# Reading a helical minibinder's interface with an EthD domain

Target, an EthD domain-containing protein from leotiomyceta: MTFSILLFNYRKPGVTPAEFRAKCEALIPLIKEITGQHFPLAHTRRYLLRTEGKGETERNPTTPATVPRGSQADFDYDAIAELTFADQAAFGKFIALMQEPDNAKRIAEAEDEVMDKTKSGIVVLGETIVTTKD

Starting binder, 75 residues: SEEDEKEFEKRLEEQVDQLEEQVEDAIENGSSEDEIEFVMTILEMLEYVAQDAGPEVYERFKERLERLKRRLENN

Computed backbone of the complex, before any changes:
Amino acid sequence: MTFSILLFNYRKPGVTPAEFRAKCEALIPLIKEITGQHFPLAHTRRYLLRTEGKGETERNPTTPATVPRGSQADFDYDAIAELTFADQAAFGKFIALMQEPDNAKRIAEAEDEVMDKTKSGIVVLGETIVTTKD
Amino acid sequence: SEEDEKEFEKRLEEQVDQLEEQVEDAIENGSSEDEIEFVMTILEMLEYVAQDAGPEVYERFKERLERLKRRLENN
Repeated sequence: MTFSILLFNYRKPGVTPAEFRAKCEALIPLIKEITGQHFPLAHTRRYLLRTEGKGETERNPTTPATVPRGSQADFDYDAIAELTFADQAAFGKFIALMQEPDNAKRIAEAEDEVMDKTKSGIVVLGETIVTTKD
Repeated sequence: SEEDEKEFEKRLEEQVDQLEEQVEDAIENGSSEDEIEFVMTILEMLEYVAQDAGPEVYERFKERLERLKRRLENN
């Protein structure tokens, strides 16, 4: 059974959505370098569409999301990432490499340029069920 | 902000508290190998979260997380 996590990531005050996206994407080659063969089976990033406008939250006062149902506060994060591993052991090897002191420092410094780590969220996914058109 | 940092550390503390209960339950009840592996995985994830947050947060939680991992490994 696969092991998957979701990450909810927030940009720092003063960082634009475009700067956030660019810097978050730049992390992927670094993570690949650090983890090699233990990189997840899939590392998916989904960035919320944000436009110039009057927002409703302190975090996104001028860059609202488009929220047809729910509230702006429900969607104050800027990205959802999903990491999928073959199993918990594969995740364990990945995280061990990320935790090595030099590796962790490189990742943390890159993240600190654009991410508000006080707001990040991580949740473990249960069963993932996919239905395709065919 | 300073308020956001306090909330983050409070929530992390709460998550470590919950996990400690899970470690204690696993030891007391003789949990399955799968349950033990899952708890160990979450311990490792919380350790990374603390480490990634910075040296002050890591130092606050490091000893407790290492102790919990050792307790789980020894049972």

The site combines a helical surface of the target, running from Gln88 to Glu111, with strand residues Phe3, Ile122 and Val124 and a loop carrying Lys117 and Thr118. The binder lays helix 2 along this surface while helix 1 meets the loop.

All structures and effects of sequence changes here are inferred from computer predictions, not measured. Each design is built on, and compared with, the parent: the best sequence so far. Residues belong to the binder unless marked as the target's.

## 1. F8M/Y48L

Swap in F8M/Y48L and the binder is predicted to end up much weaker. In the parent, Phe8 rests on target Thr118, and Tyr48 covers target Ile95, Met98 and Gln99. Both swaps remove an aromatic ring, plausibly costing buried surface, but no reliable pose emerges to confirm this.

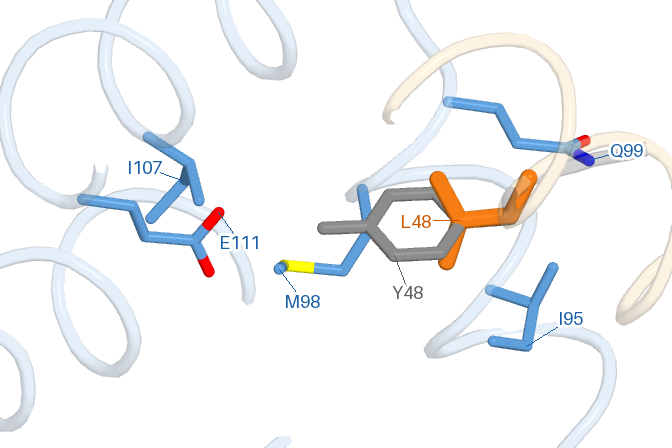
Y48L near target Ile95, Met98 and Gln99, with the old side chain gray, the new one orange and target residues blue. Throughout, dashed lines are the polar contacts of just the one model drawn; the text goes by what most predictions agree on, which may be fewer bonds.

## 2. E47R/V49S

Computationally, E47R/V49S binds far less well than the parent. Glu47 only grazes target Gln99, and Val49 target Ile122. Those slight contacts do not explain the loss, and the variant's placement is uncertain.

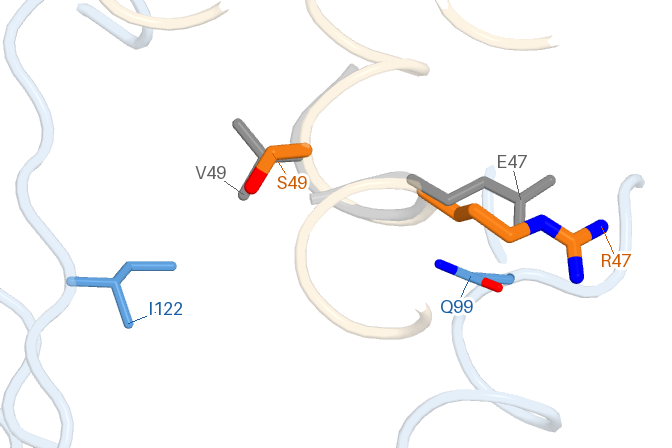
E47R/V49S beside target Gln99 and Ile122.

## 3. F38L/I42A/E47L

Under F38L/I42A/E47L, predicted affinity drops sharply. The parent's Phe38 makes a backbone hydrogen bond with target Gln88, while Ile42 and Glu47 brush target Val124 and Gln99. Shrinking two hydrophobic side chains may hollow out the binding face, though no dependable pose shows it.

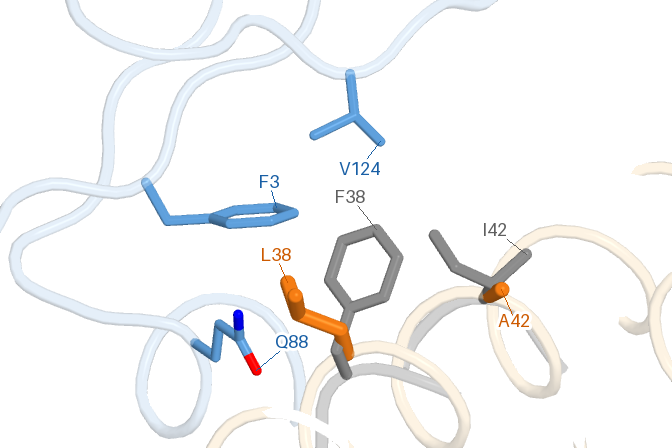
F38L/I42A near target Phe3, Gln88 and Val124.

## 4. E5D/E37N/E47Q

The E5D/E37N/E47Q variant may well bind less tightly than the parent, by prediction. Of the three glutamates, only Glu37 packs substantially, against target Gln88. Shorter, polar asparagine may cover it poorly, but the modelled arrangement is uncertain.

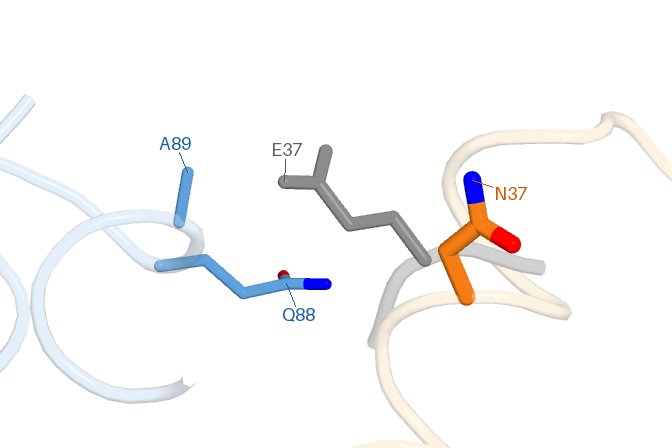
E37N beside target Gln88 and Ala89.

## 5. E7F/F8I

After E7F/F8I, the binder is expected to hold on far more loosely. Glu7 has no steady partner, whereas Phe8 lies against target Thr118. Isoleucine loses the ring and suits helices less well, but without a trustworthy pose neither swap can be blamed.

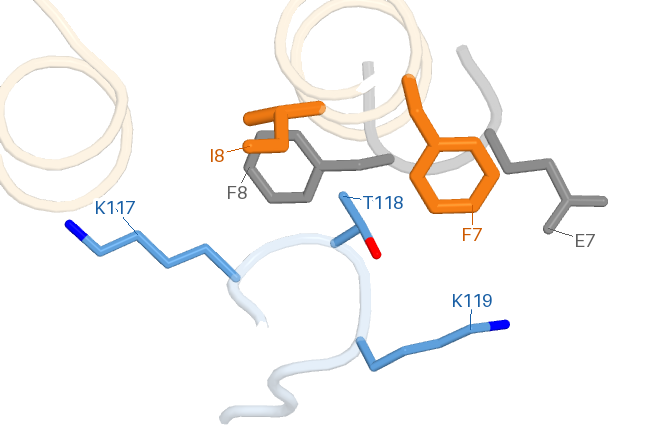
E7F/F8I near target Lys117, Thr118 and Lys119.

## 6. E7W/M45R/Y48I

Swap in E7W/M45R/Y48I and the prediction is a much weaker binder, with no settled pose. Position 7 starts without a stable contact, but Met45 sits against target Phe3 and Phe91. Burying arginine's charge there is probably costly, and Tyr48's ring disappears too.

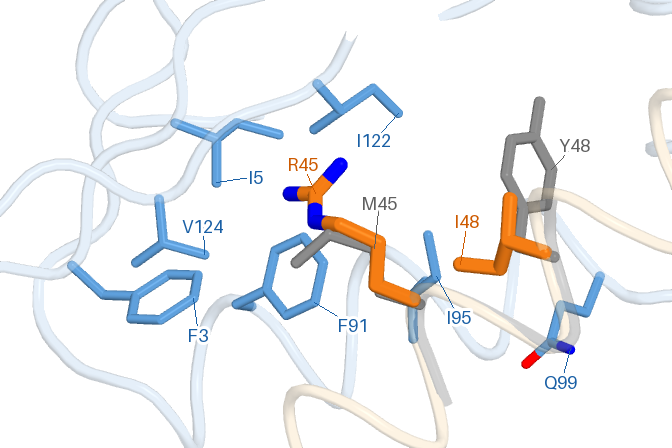
M45R/Y48I laid onto the parent's pose, near target Phe3, Phe91, Ile95 and Gln99.

## 7. D4A/T41N

Computationally, D4A/T41N binds better than the parent. Ala4 gives up a salt bridge to target Lys119 and most contact with target Thr118, but removes a negative charge near target Asp116. Thr41 touches target Phe3 and Phe91 and hydrogen-bonds to target Gln88; Asn41 keeps the Phe91 contact and directs its amide to that glutamine's backbone.

Elsewhere, Asp34 gains a backbone hydrogen bond with target Gln88, Phe38 reaches target Phe3, and Glu44 meets target Ile95, although Asp52 loses its salt bridge to target Lys117. The helix seems to settle differently, and either swap could be responsible. This becomes the parent.

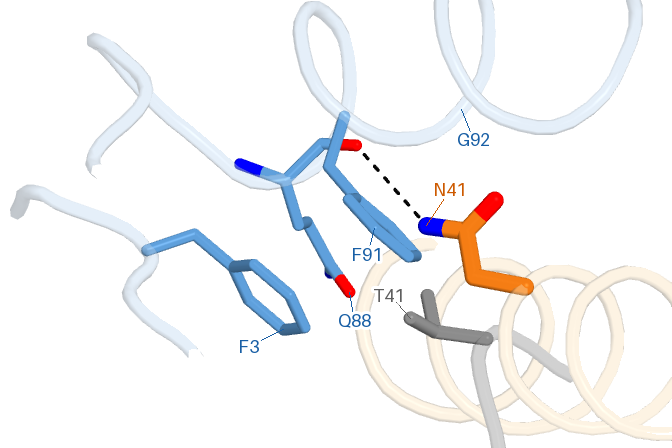
T41N among target Phe3, Gln88, Phe91 and Gly92.

## 8. D34R/I42F

Under D34R/I42F, computed affinity falls steeply. The swaps reverse the charge of Asp34, which bonds to target Gln88, and enlarge Ile42 beside target Val124. Crowding is possible, but the variant cannot be placed with confidence.

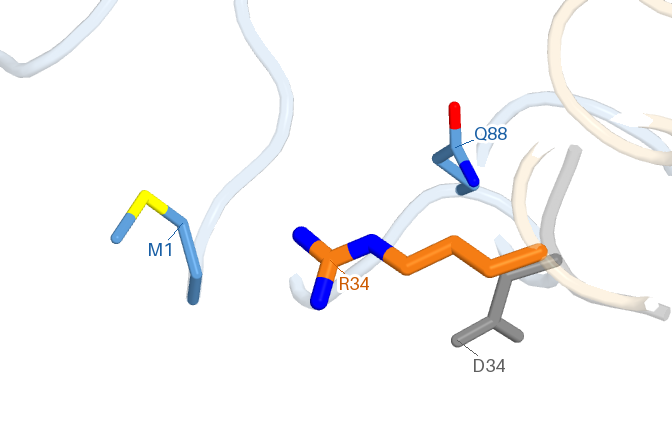
D34R near target Met1 and Gln88.

## 9. E37G/Q51F/K69M

The model suggests E37G/Q51F/K69M may well bind less tightly. Gly37 surrenders glutamate's hydrogen bond to target Gln88 and its packing on target Ala89. Phe51 spreads across target Pro101, Ala104 and Lys105, but cannot reproduce Gln51's hydrogen bond to the backbone of target Gln99. Met69 loses only a glancing contact. The added packing apparently fails to repay the lost bonds, and glycine may also loosen the helix.

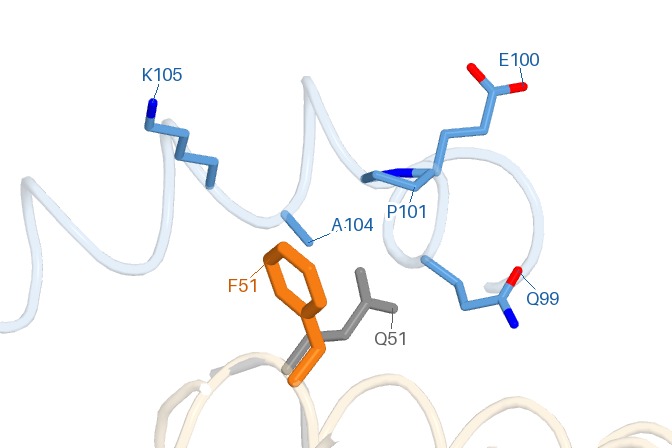
Q51F against target Gln99, Pro101, Ala104 and Lys105.

## 10. M45L/Q51N

After M45L/Q51N, the binder is predicted to hold on more tightly. Both residues keep their partners: Leu45 packs against target Phe91, Ile95 and Ile122, while Asn51 touches target Ala104 and bonds to the backbone of target Gln99. Glu47 now packs on that glutamine, and Tyr58, in helix 3, reaches target Pro101. Shorter side chains with the same chemistry may allow a closer approach. This becomes the parent.

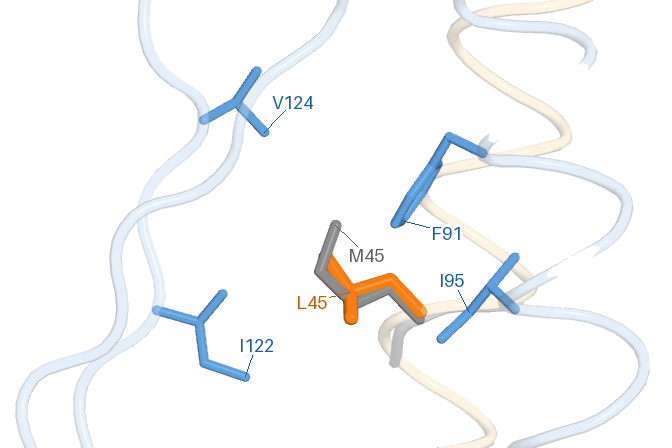
M45L among target Phe91, Ile95, Ile122 and Val124.

## 11. F8M/Y48L/Y58K

Swap in F8M/Y48L/Y58K and the modelled binder ends up much weaker. Met8 still contacts target Thr118, but Leu48 loses target Ile95 and Ala104, and Lys58 leaves target Pro101. Asp52's salt bridge returns, evidently without compensating. The lost aromatic packing at 48 and 58 is the likelier cause.

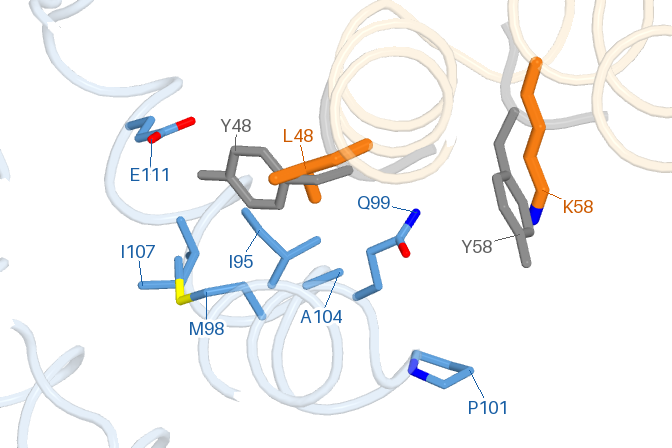
Y48L/Y58K near target Ile95, Met98, Gln99, Pro101 and Ala104.

## 12. E5Y/A53L

Computationally, E5Y/A53L compares unfavorably with the parent. Tyr5 turns a light touch on target Thr118 into packing, and Leu53 newly grazes target Lys117. These contacts leave the decline unexplained: touching more of the loop is no guarantee of improvement.

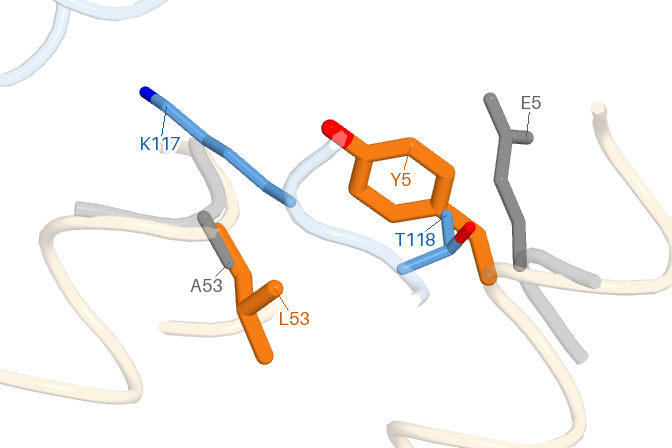
E5Y/A53L beside target Lys117 and Thr118.

## 13. E44D/Y48Q

Under E44D/Y48Q, expected affinity plunges, and no convincing pose remains. The parent's Glu44 lies across target Ile95 and hydrogen-bonds to target Gln99. Aspartate, one carbon shorter, may not reach, while glutamine replaces Tyr48's ring with a polar group over a largely hydrophobic patch.

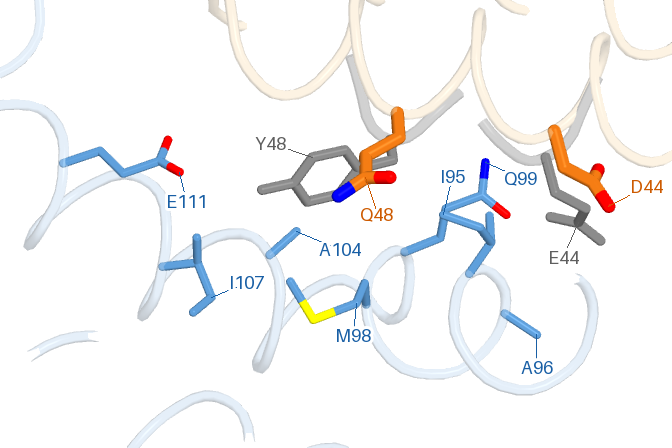
E44D/Y48Q near target Ile95, Met98, Gln99 and Ala104.

## 14. E5R/E37D/F38Y

By prediction, E5R/E37D/F38Y may well bind less tightly. Arg5 still just skims target Thr118. Asp37 loses glutamate's hydrogen bond and packing around target Gln88 and Ala89. Tyr38 stays on target Phe3, but its backbone bond with target Gln88 goes. A weakened hold on that glutamine is a reasonable explanation.

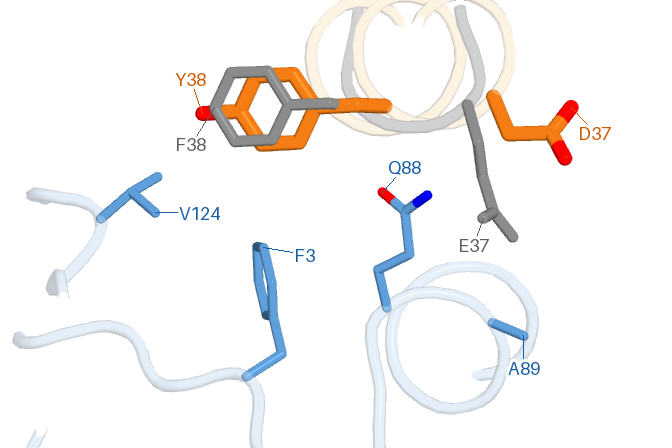
E37D/F38Y near target Phe3, Gln88 and Ala89.

## 15. E37L/I42M/E47K

After E37L/I42M/E47K, the binder is expected to hold on more tightly. Leu37 sacrifices a hydrogen bond yet keeps packing on target Gln88 and Ala89, suggesting that coverage matters more here than charge. Longer, flexible Met42 settles onto target Val124, which isoleucine only brushed. Lys47 adds a hydrogen bond to target Gln99, and Phe38 gains packing on target Gln88. The credit cannot be divided, and all three swaps pass into the new parent.

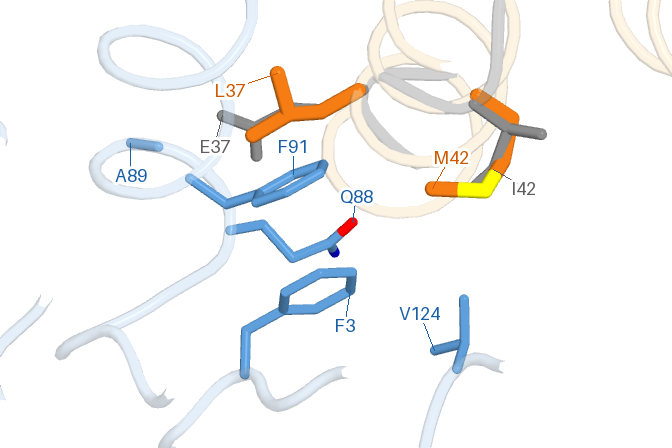
E37L/I42M near target Phe3, Gln88, Ala89 and Val124.

## 16. N41Y/Y58L

Swap in N41Y/Y58L and predicted binding becomes far weaker. Bulky tyrosine may not fit where Asn41 bonds to the backbone of target Gln88, and leucine removes the ring resting on target Pro101. With the pose unresolved, both explanations remain tentative.

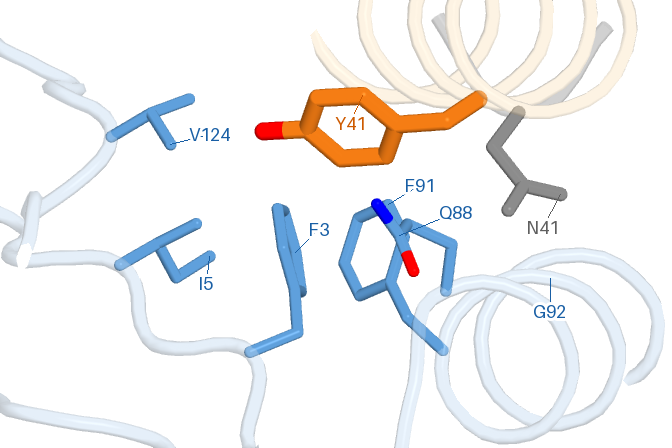
N41Y among target Phe3, Gln88, Phe91 and Gly92.

## 17. F38Y/Y48M

Computationally, F38Y/Y48M binds far less well. Tyr38 preserves phenylalanine's contacts, whereas Met48 loses target Met98 and Ala104. Glu44 and Leu45 also slip off target Ile95, and Lys47 loses its hydrogen bond. This points toward position 48, where hydrophobicity alone seems insufficient.

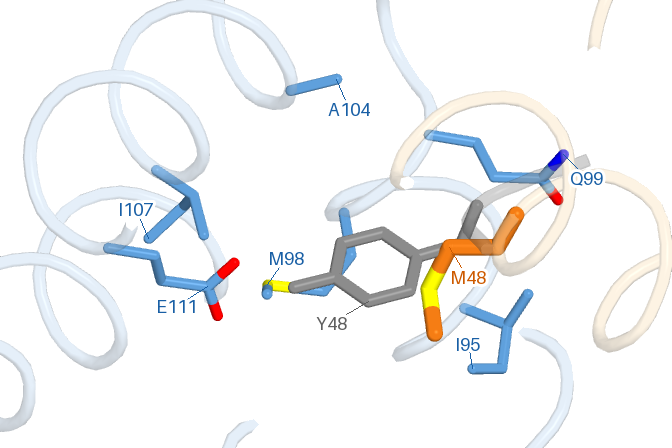
Y48M near target Ile95, Met98, Gln99 and Ala104.

## 18. F8Y/Y48N

Under F8Y/Y48N, modelled affinity drops a long way. Tyr8 remains on target Thr118, but Asn48 retains only target Gln99 of tyrosine's four partners. Glu44 loses its packing too. A small polar residue probably leaves the hydrophobic patch uncovered.

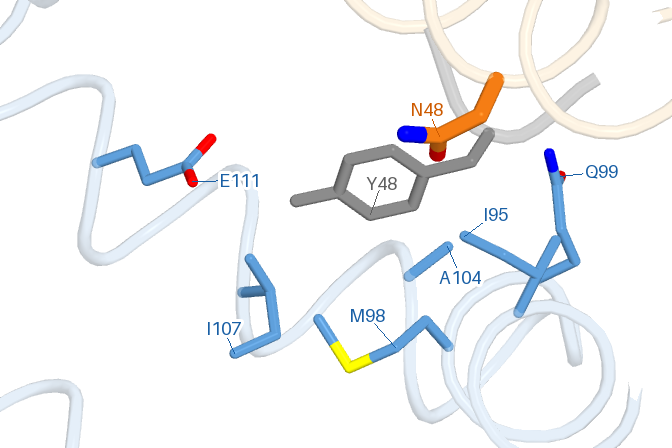
Y48N near target Ile95, Met98, Gln99 and Ala104.

## What this target wants from a binder

Design 15 is the best overall, carrying D4A/E37L/T41N/I42M/M45L/E47K/Q51N. It has a confidently modelled interface and is predicted to bind far better than the start.

Final binder: SEEAEKEFEKRLEEQVDQLEEQVEDAIENGSSEDEILFVMNMLELLKYVANDAGPEVYERFKERLERLKRRLENN

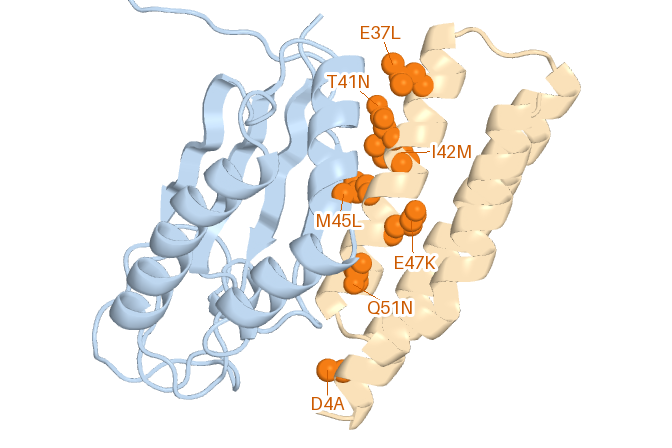
The final complex, with the target pale blue, the binder pale orange and side chains that differ from the start as orange spheres.

The predictions favor a hydrophobic face on helix 2: Leu37 on target Gln88 and Ala89, Phe38 on target Phe3, Met42 on target Val124, and Leu45 on target Ile95 and Ile122. They most consistently favor Tyr48's broad ring across target Ile95, Met98, Gln99 and Ala104. Every design replacing it fares far worse, although each also carries other swaps.

Around that face, they favor polar side chains of suitable reach. Compact Asn41 and Asn51 bond to the backbone of target Gln88 and Gln99, while longer Glu44 and Lys47 engage the latter glutamine. At the edges, the favored design keeps Asp34 by target Gln88, Tyr58 on target Pro101, and Phe8 and uncharged Ala4 against target Thr118.

The predictions discourage shrinking 44 or 48, placing glycine or short polar residues at 37, introducing charge at 45, and putting rings at 41, 42 or 51. Since no swap is tested alone, these preferences are inferences from combinations.